Side-chain chemistry at the interface between a minibinder and FabZ

A surface that mixes hydrocarbon side chains with acids and exposed backbone poses a double problem: a partner must shield the nonpolar parts from water while compensating any polar groups it covers. Such was the site on bacterial 3-hydroxyacyl-[acyl-carrier-protein] dehydratase FabZ, an enzyme of fatty acid synthesis, against which a 63-residue minibinder was varied. All structures and changes in binding were computed, and none was measured.

The target sequence was: MMDSVQIRKYLPHRYPFLLIDRVVELVEGDYILAYKNITINEEVFQGHFPNYPVFPGVMLIEAMAQACGVLGFKTMDKTPDDGSIYLFAGIDNVRFKRQVIPGDRVFFNCKKISDKRGIWKFECVATVDDQLVTSATIMCADRSI

The starting binder was: LDELYKGYSKSQVKFLKSIFKKYGATDEQAEMFAKLMMVSYPKGIDSEASKKWVERFAKYKFN

Here is the predicted structure of the unmutated complex.
Amino acid sequence: MMDSVQIRKYLPHRYPFLLIDRVVELVEGDYILAYKNITINEEVFQGHFPNYPVFPGVMLIEAMAQACGVLGFKTMDKTPDDGSIYLFAGIDNVRFKRQVIPGDRVFFNCKKISDKRGIWKFECVATVDDQLVTSATIMCADRSI
Amino acid sequence: LDELYKGYSKSQVKFLKSIFKKYGATDEQAEMFAKLMMVSYPKGIDSEASKKWVERFAKYKFN
């Protein structure tokens, strides 16, 4: 389990764009399970949307990419200071099934399925109350090898 | 991503790309994130508050 202080060692993102609150499980080379609590005080709700707070789909994708980054750095036994992985070389098979709103705890389950020619590929799902909200295939470029 | 953007305005995608490029996105990044952002704005950005948020996202992500 990793708290927010430990997560900051593996991600360069900071307030208000660090989107992972905790890592619950991490098996190097395999998968990460992490979560974010969605609260009414999220900075994004000023504009998305002023009269109806909905956590944006693009932010769910970004959060899953950040989880993939933690998994990638932990698997390589590295941090951004040693080198970096590009989190967004590509995205495919994106599905948005349910809106995410204040009061939700969103779990991100991201599984590494390949790493070839400096491209890391992850199958990712986001869930609230064990219900699928978003899924995507996320590809990251490995910059520092 | 192409299936999600069925029926979306190409001019709105171009507009969103220009915002992301303003804050440092490459052409490929801007294309990718403009298409993801269109899920929130299928008929276009319709408020100043939404436009300001899209610009903050671009700054956080690319700047």

In the starting model, the binder's second helix lay across target V58, I61 and the stretch from F88 to F96. Its third helix covered target F17, V58 and M59 and reached the acids E43 and E62. A script chose the swaps, and each mutant was built on the running best, replacing it only if predicted to bind better.

As I read the prediction, F33->L + L36->I was a loss for binding. In the second helix, binder F33 had rested against target V58 and F88, whereas leucine only grazed V58. Isoleucine at binder position 36 kept target V58 but exchanged I61 and V94 for I91 and F96. Either the missing ring or the altered branching could have loosened the fit.

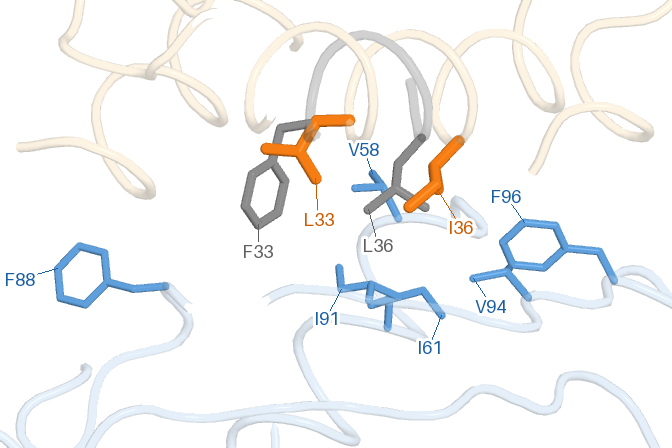
L36->I and F33->L are shown near target V58, I61, F88 and F96, with old side chains gray, new ones orange and target residues blue. The close-ups each come from a single predicted structure, whose polar contacts are dashed; the text goes by what most predictions agree on, which may be fewer bonds.

In terms of predicted binding, M32->L + K61->R made the binder inferior to the running best. Binder M32 had spanned target F88, G90 and I91, of which leucine reached only I91. In the third helix, arginine preserved the salt bridge to target E62 but lost the lysine's packing against F17 and F88. Conserving chemical class was apparently not enough.

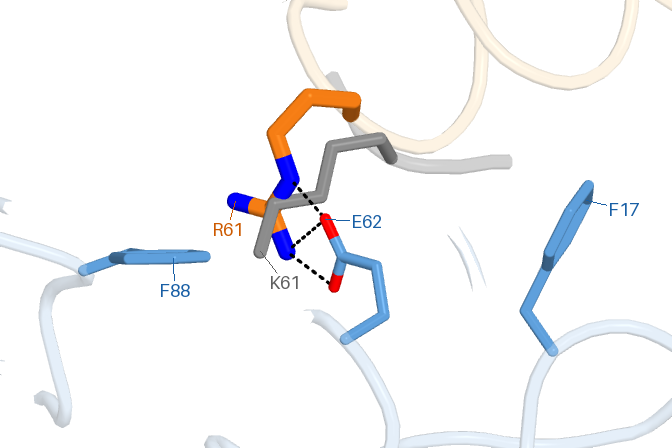
K61->R is shown with target F17, E62 and F88.

Once Y41->A + F57->L was in place, the binder was predicted to hold the target more loosely. Alanine in the binder's loop gave up the tyrosine's contact with target F49. Binder F57, in the third helix, had fitted against target F17, V58 and M59, while leucine met F17 alone. Both swaps removed aromatic surface, and their costs could not be separated.

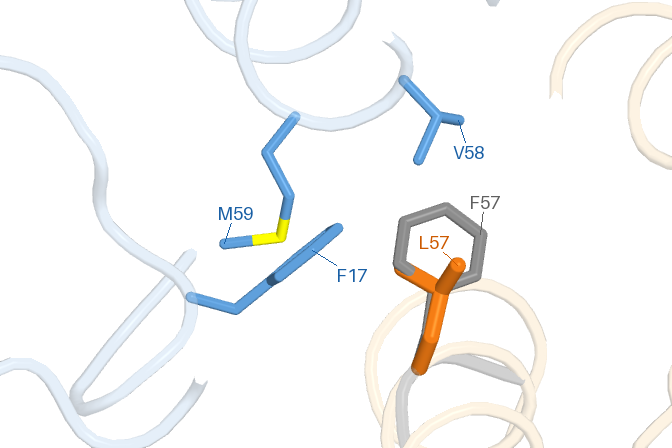
F57->L is shown with target F17, V58 and M59.

To my eye, the model marked L4->K + F57->M as a loss for binding. Binder L4, in the N-terminal loop, had leaned on target F96, and lysine found no lasting partner. Methionine at binder position 57 retained only target F17, suggesting that a flexible chain substituted poorly for a broad ring.

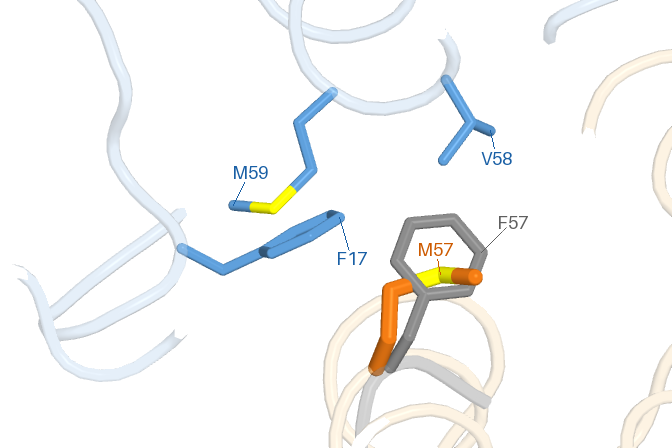
F57->M is shown beside target F17, V58 and M59.

For binding the target, L1->M + F57->G made the design far inferior to the running best in the prediction. Binder L1 had touched target V94, and binder F57 had covered target F17, V58 and M59. The mutant could not be placed reliably, so its contacts were unknown. Glycine removes the side chain and tends to destabilize helices, making it the likelier cause.

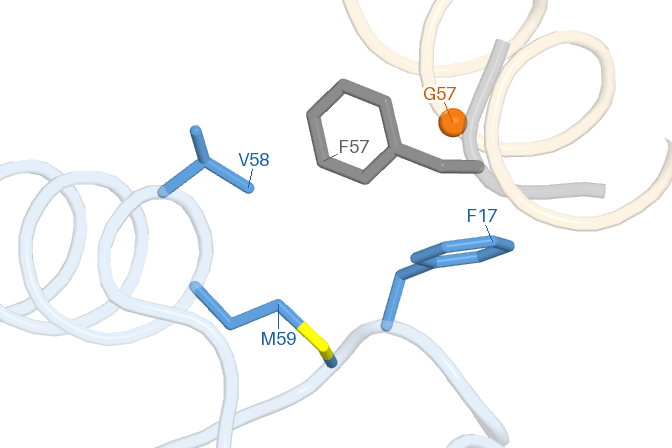
F57->G is shown with target F17, V58 and M59.

With D27->E + S40->N introduced, the binder was expected to bind more loosely. Binder position 27 had no stable contact in either form. Binder S40, at the end of the second helix, had hydrogen-bonded to target H48; asparagine lay against H48 and P56 and bonded to the G57 backbone instead. Binder W53 also lost target H48, so the larger residue may have disturbed its surroundings.

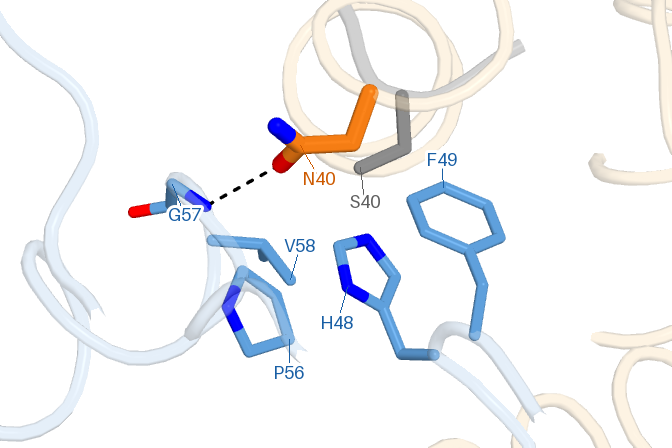
S40->N is shown among target H48, F49, P56, G57 and V58.

I took S40->L + R56->K to be a predicted loss for binding. Leucine reached target G57, V58 and F96, but its side chain could not replace the serine's hydrogen bond. Lysine at binder position 56 kept the salt bridge to target E43 without the arginine's packing. The added nonpolar contact seemed not to repay these losses.

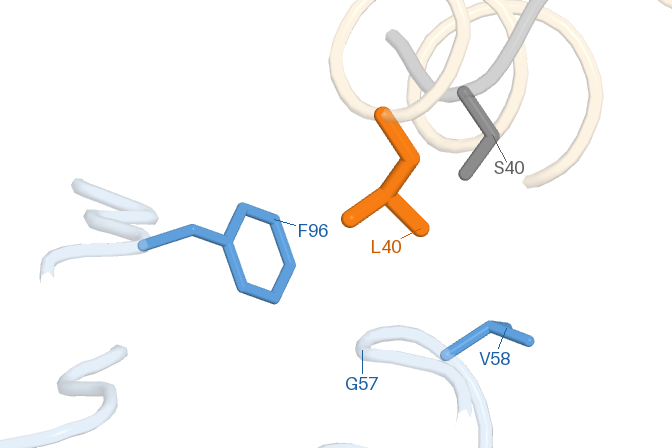
S40->L is shown with target G57, V58 and F96, the old binder laid onto the new pose.

In computed binding, M32->Q left the binder on par with the running best. Methionine had packed against target F88, G90 and I91, whereas glutamine merely brushed these and A89. Close packing there therefore appeared dispensable, at least with a side chain of similar length. The swap was not kept.

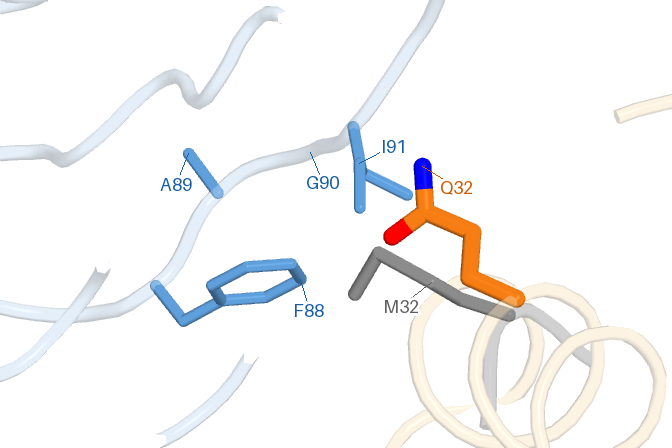
M32->Q is shown along target F88, A89, G90 and I91.

Once A49->Q was made, the modelled binder held the target more loosely. Binder A49, in the third helix, had lightly touched target Q46, G47 and P50, and glutamine settled against P50 alone. Its amide gained no hydrogen bond, which may have left the cost of shedding water unpaid.

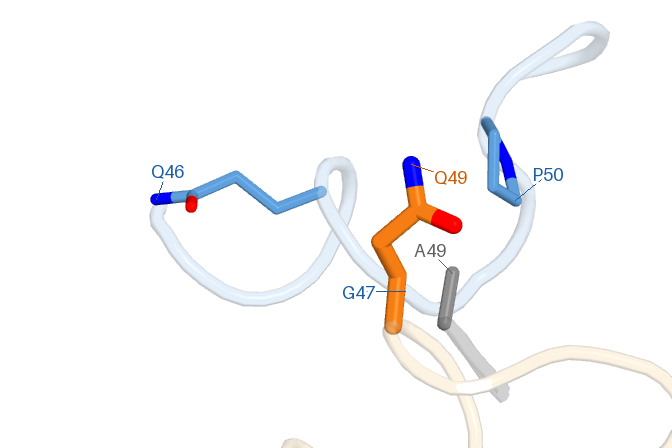
A49->Q is shown with target Q46, G47 and P50.

The way I saw it, A49->I was a predicted gain for binding. Isoleucine replaced the alanine's glancing contacts with packing against target Q46. Elsewhere, binder Q29 gained a hydrogen bond to the backbone of target F88, while binder S40 met target P56 and bonded through its own backbone to H48. Some contacts lapsed, including binder L36 with target V94 and binder Y41 with target F49. A branched nonpolar residue may have seated the helices better, and this mutant became the running best.

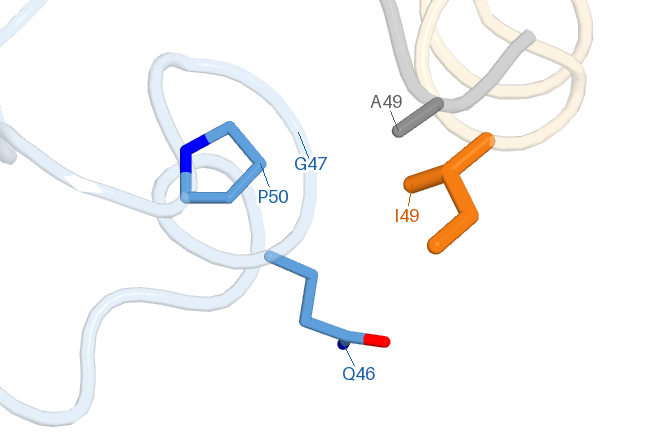
A49->I is shown with target Q46, G47 and P50.

In terms of expected binding, L36->A + Y41->E made the binder far inferior to the running best. Binder L36 had by now been nestled among target V58, I61, I91 and F96, which alanine scarcely reached. Glutamate at binder position 41 kept contact with target H48 and added a hydrogen bond to it. An underfilled hydrophobic patch was a plausible cause, although the new charge could have contributed.

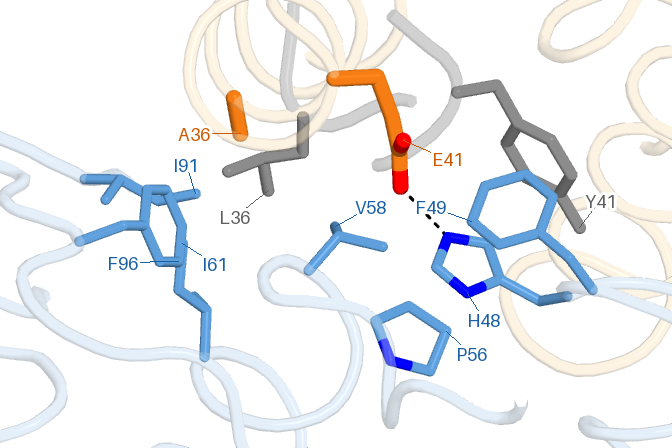
L36->A and Y41->E are shown near target H48, V58, I61, I91 and F96.

With S40->D in place, the binder was predicted to bind much more loosely. Like serine, aspartate touched target P56 and bonded to the backbone of G57 and V58, and it also lay against H48. These similar contacts hardly explained so large a loss. Partial burial of a charge may have been responsible, together with binder Q29 losing target F88 and binder W53 losing target F17 and V58.

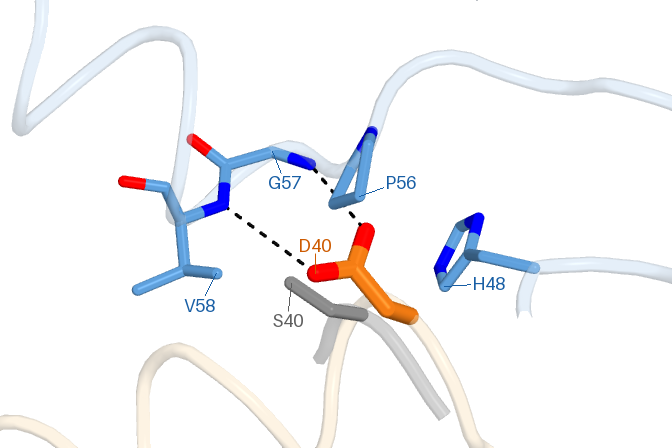
S40->D is shown among target H48, P56, G57 and V58.

As I read the model, K52->R + Y60->R was a gain for binding. Binder position 52 had no persistent target contact before or after. Binder Y60 had lain against target H13 and F17 and bonded to the R14 backbone; arginine lay along P16 and F17 and formed a salt bridge with E43. A long chain ending in a positive charge plausibly suited a nonpolar surface beside an acid, though neither swap was tested alone. Both were carried forward.

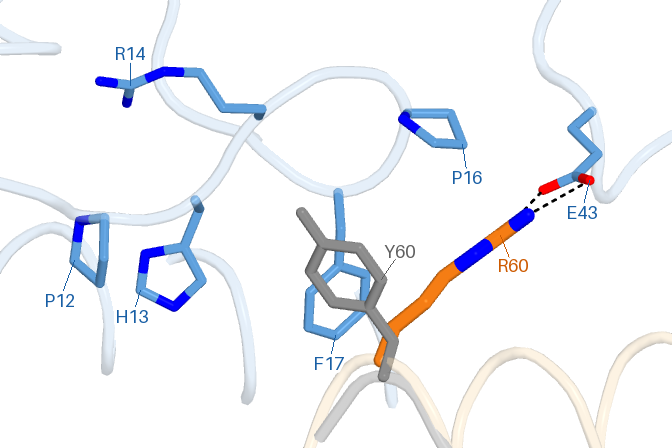
Y60->R is shown with target H13, R14, P16, F17 and E43.

For predicted binding to the target, V39->E + I49->V made the binder superior to the running best. Glutamate in the second helix rested on target F96 as valine had, and the smaller residue at binder position 49 still met target Q46. The unchanged contacts did not explain the gain. Both swaps entered the running best.

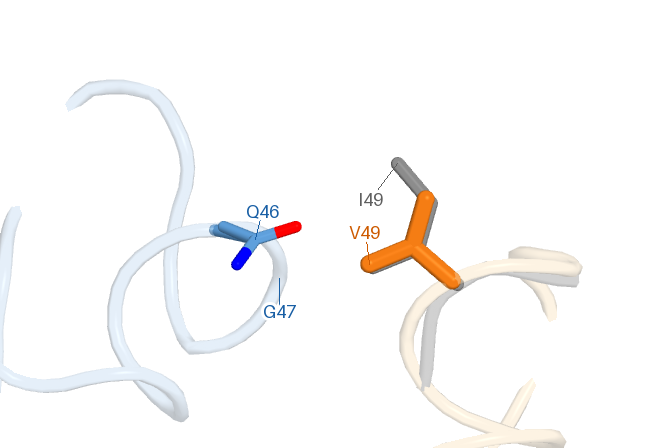
I49->V is shown beside target Q46 and G47.

Once K61->F was introduced, the binder was expected to hold the target far more loosely. The lysine had run along target F17 and F88 and paired its charge with E62. No trustworthy arrangement emerged for the mutant, so I could only infer that a bulky, uncharged ring was ill suited to a place beside that acid.

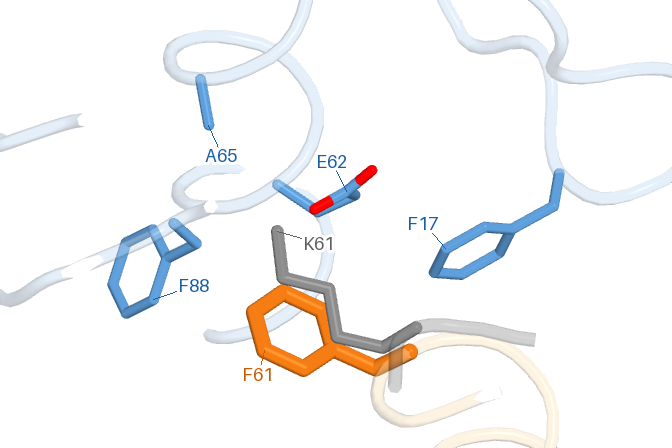
K61->F is shown with target F17, E62, A65 and F88.

In my reading, L36->H was a large predicted loss for binding. Histidine kept target F96 and picked up V94, but abandoned the leucine's contacts with V58, I61 and I91. The hydrogen bonds from binder Q29 to target F88 and from the binder S40 backbone to target H48 also disappeared. This single swap suggested that a flat, polar ring matched the largely aliphatic patch poorly.

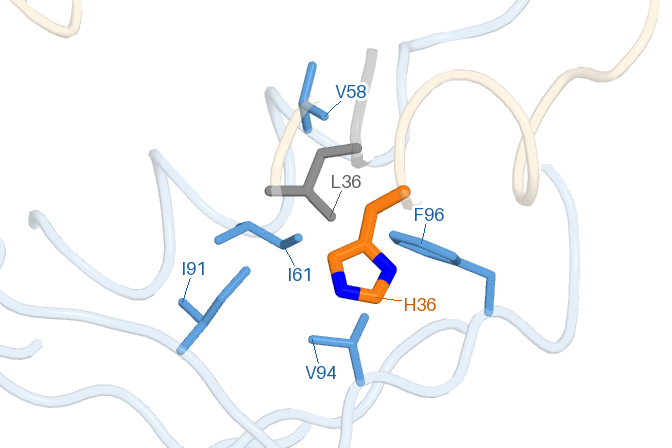
L36->H is shown among target V58, I61, I91, V94 and F96.

In modelled binding, M32->T + L36->P left the binder far inferior to the running best. Threonine retained target G90 and I91 and added F88, while proline kept V58 and I91 but lost I61 and F96. Proline lacks the amide hydrogen needed within a helix, so it probably strained the binder's second helix as well as covering less of the target.

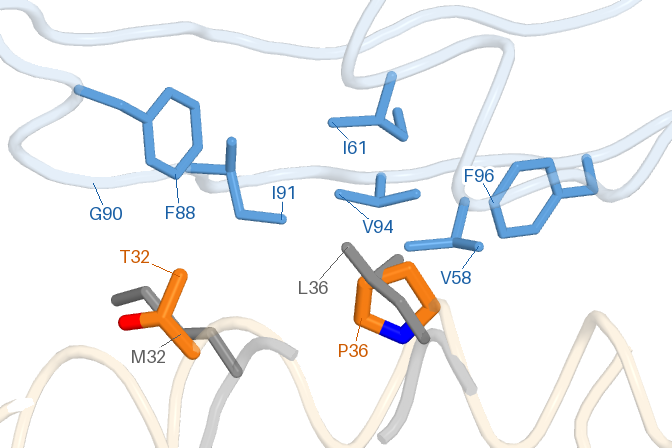
L36->P and M32->T are shown near target V58, I61, F88, G90, I91 and F96.

With L36->P + F57->L made, the binder was computed to bind much more loosely. Proline held only target I91 and F96, losing V58 and I61. Leucine at binder position 57 kept target F17, V58 and M59 but lost E62, and binder W53 parted from target V58. The result was consistent with the other proline mutant, although both swaps may have contributed.

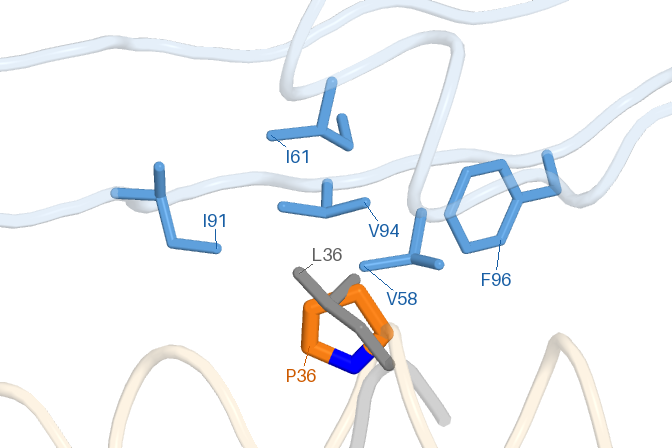
L36->P is shown with target V58, I61, I91, V94 and F96.

The way I saw the prediction, F57->W was a large loss for binding. Tryptophan stayed against target F17 and V58 but lost the phenylalanine's contacts with M59 and E62. The second helix was affected too: binder E39 gained a hydrogen bond to the target G57 backbone, while binder Q29 lost its bond to target F88. The larger ring presumably fitted only by shifting the interface.

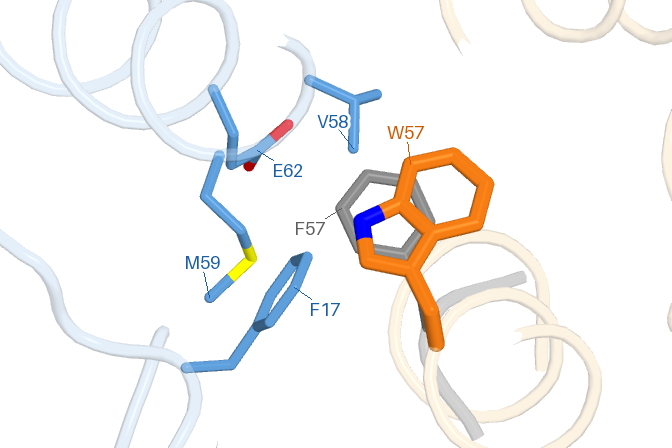
F57->W is shown with target F17, V58, M59 and E62.

The best design overall carried V39->E + A49->V + K52->R + Y60->R. It was predicted to bind far better than the starting binder, with a confidently modelled interface, and its sequence was: LDELYKGYSKSQVKFLKSIFKKYGATDEQAEMFAKLMMESYPKGIDSEVSKRWVERFAKRKFN

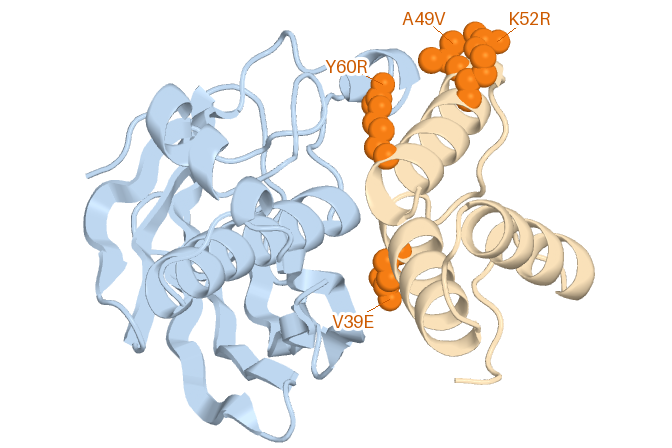
The final complex is shown with the target pale blue, the binder pale orange and the side chains that differ from the start as orange spheres.

Taken together, the predictions favored a closely fitted nonpolar center around target V58. On the binder, this meant leucine at 36, facing target V58, I61, I91 and F96, and phenylalanine at 57, facing target F17, V58, M59 and E62. Every mutant that altered either fared worse, although only L36->H and F57->W were tested alone. Binder F33, M37 and W53 completed this center, the last two without ever being varied.

Around it, the predictions favored a small, neutral serine at binder position 40, hydrogen-bonded to the target backbone, and long basic side chains facing the acids, with binder R56 and R60 at target E43 and binder K61 at target E62. Binder position 49 did best with a branched nonpolar residue against target Q46, while binder positions 32 and 39 tolerated glutamine and glutamate, respectively. The choices to avoid, on the computed evidence, were a small, polar or helix-breaking residue at binder position 36, a smaller or larger one at 57, bulk or negative charge at 40, glutamine at 49, and an aromatic ring in place of the lysine at 61.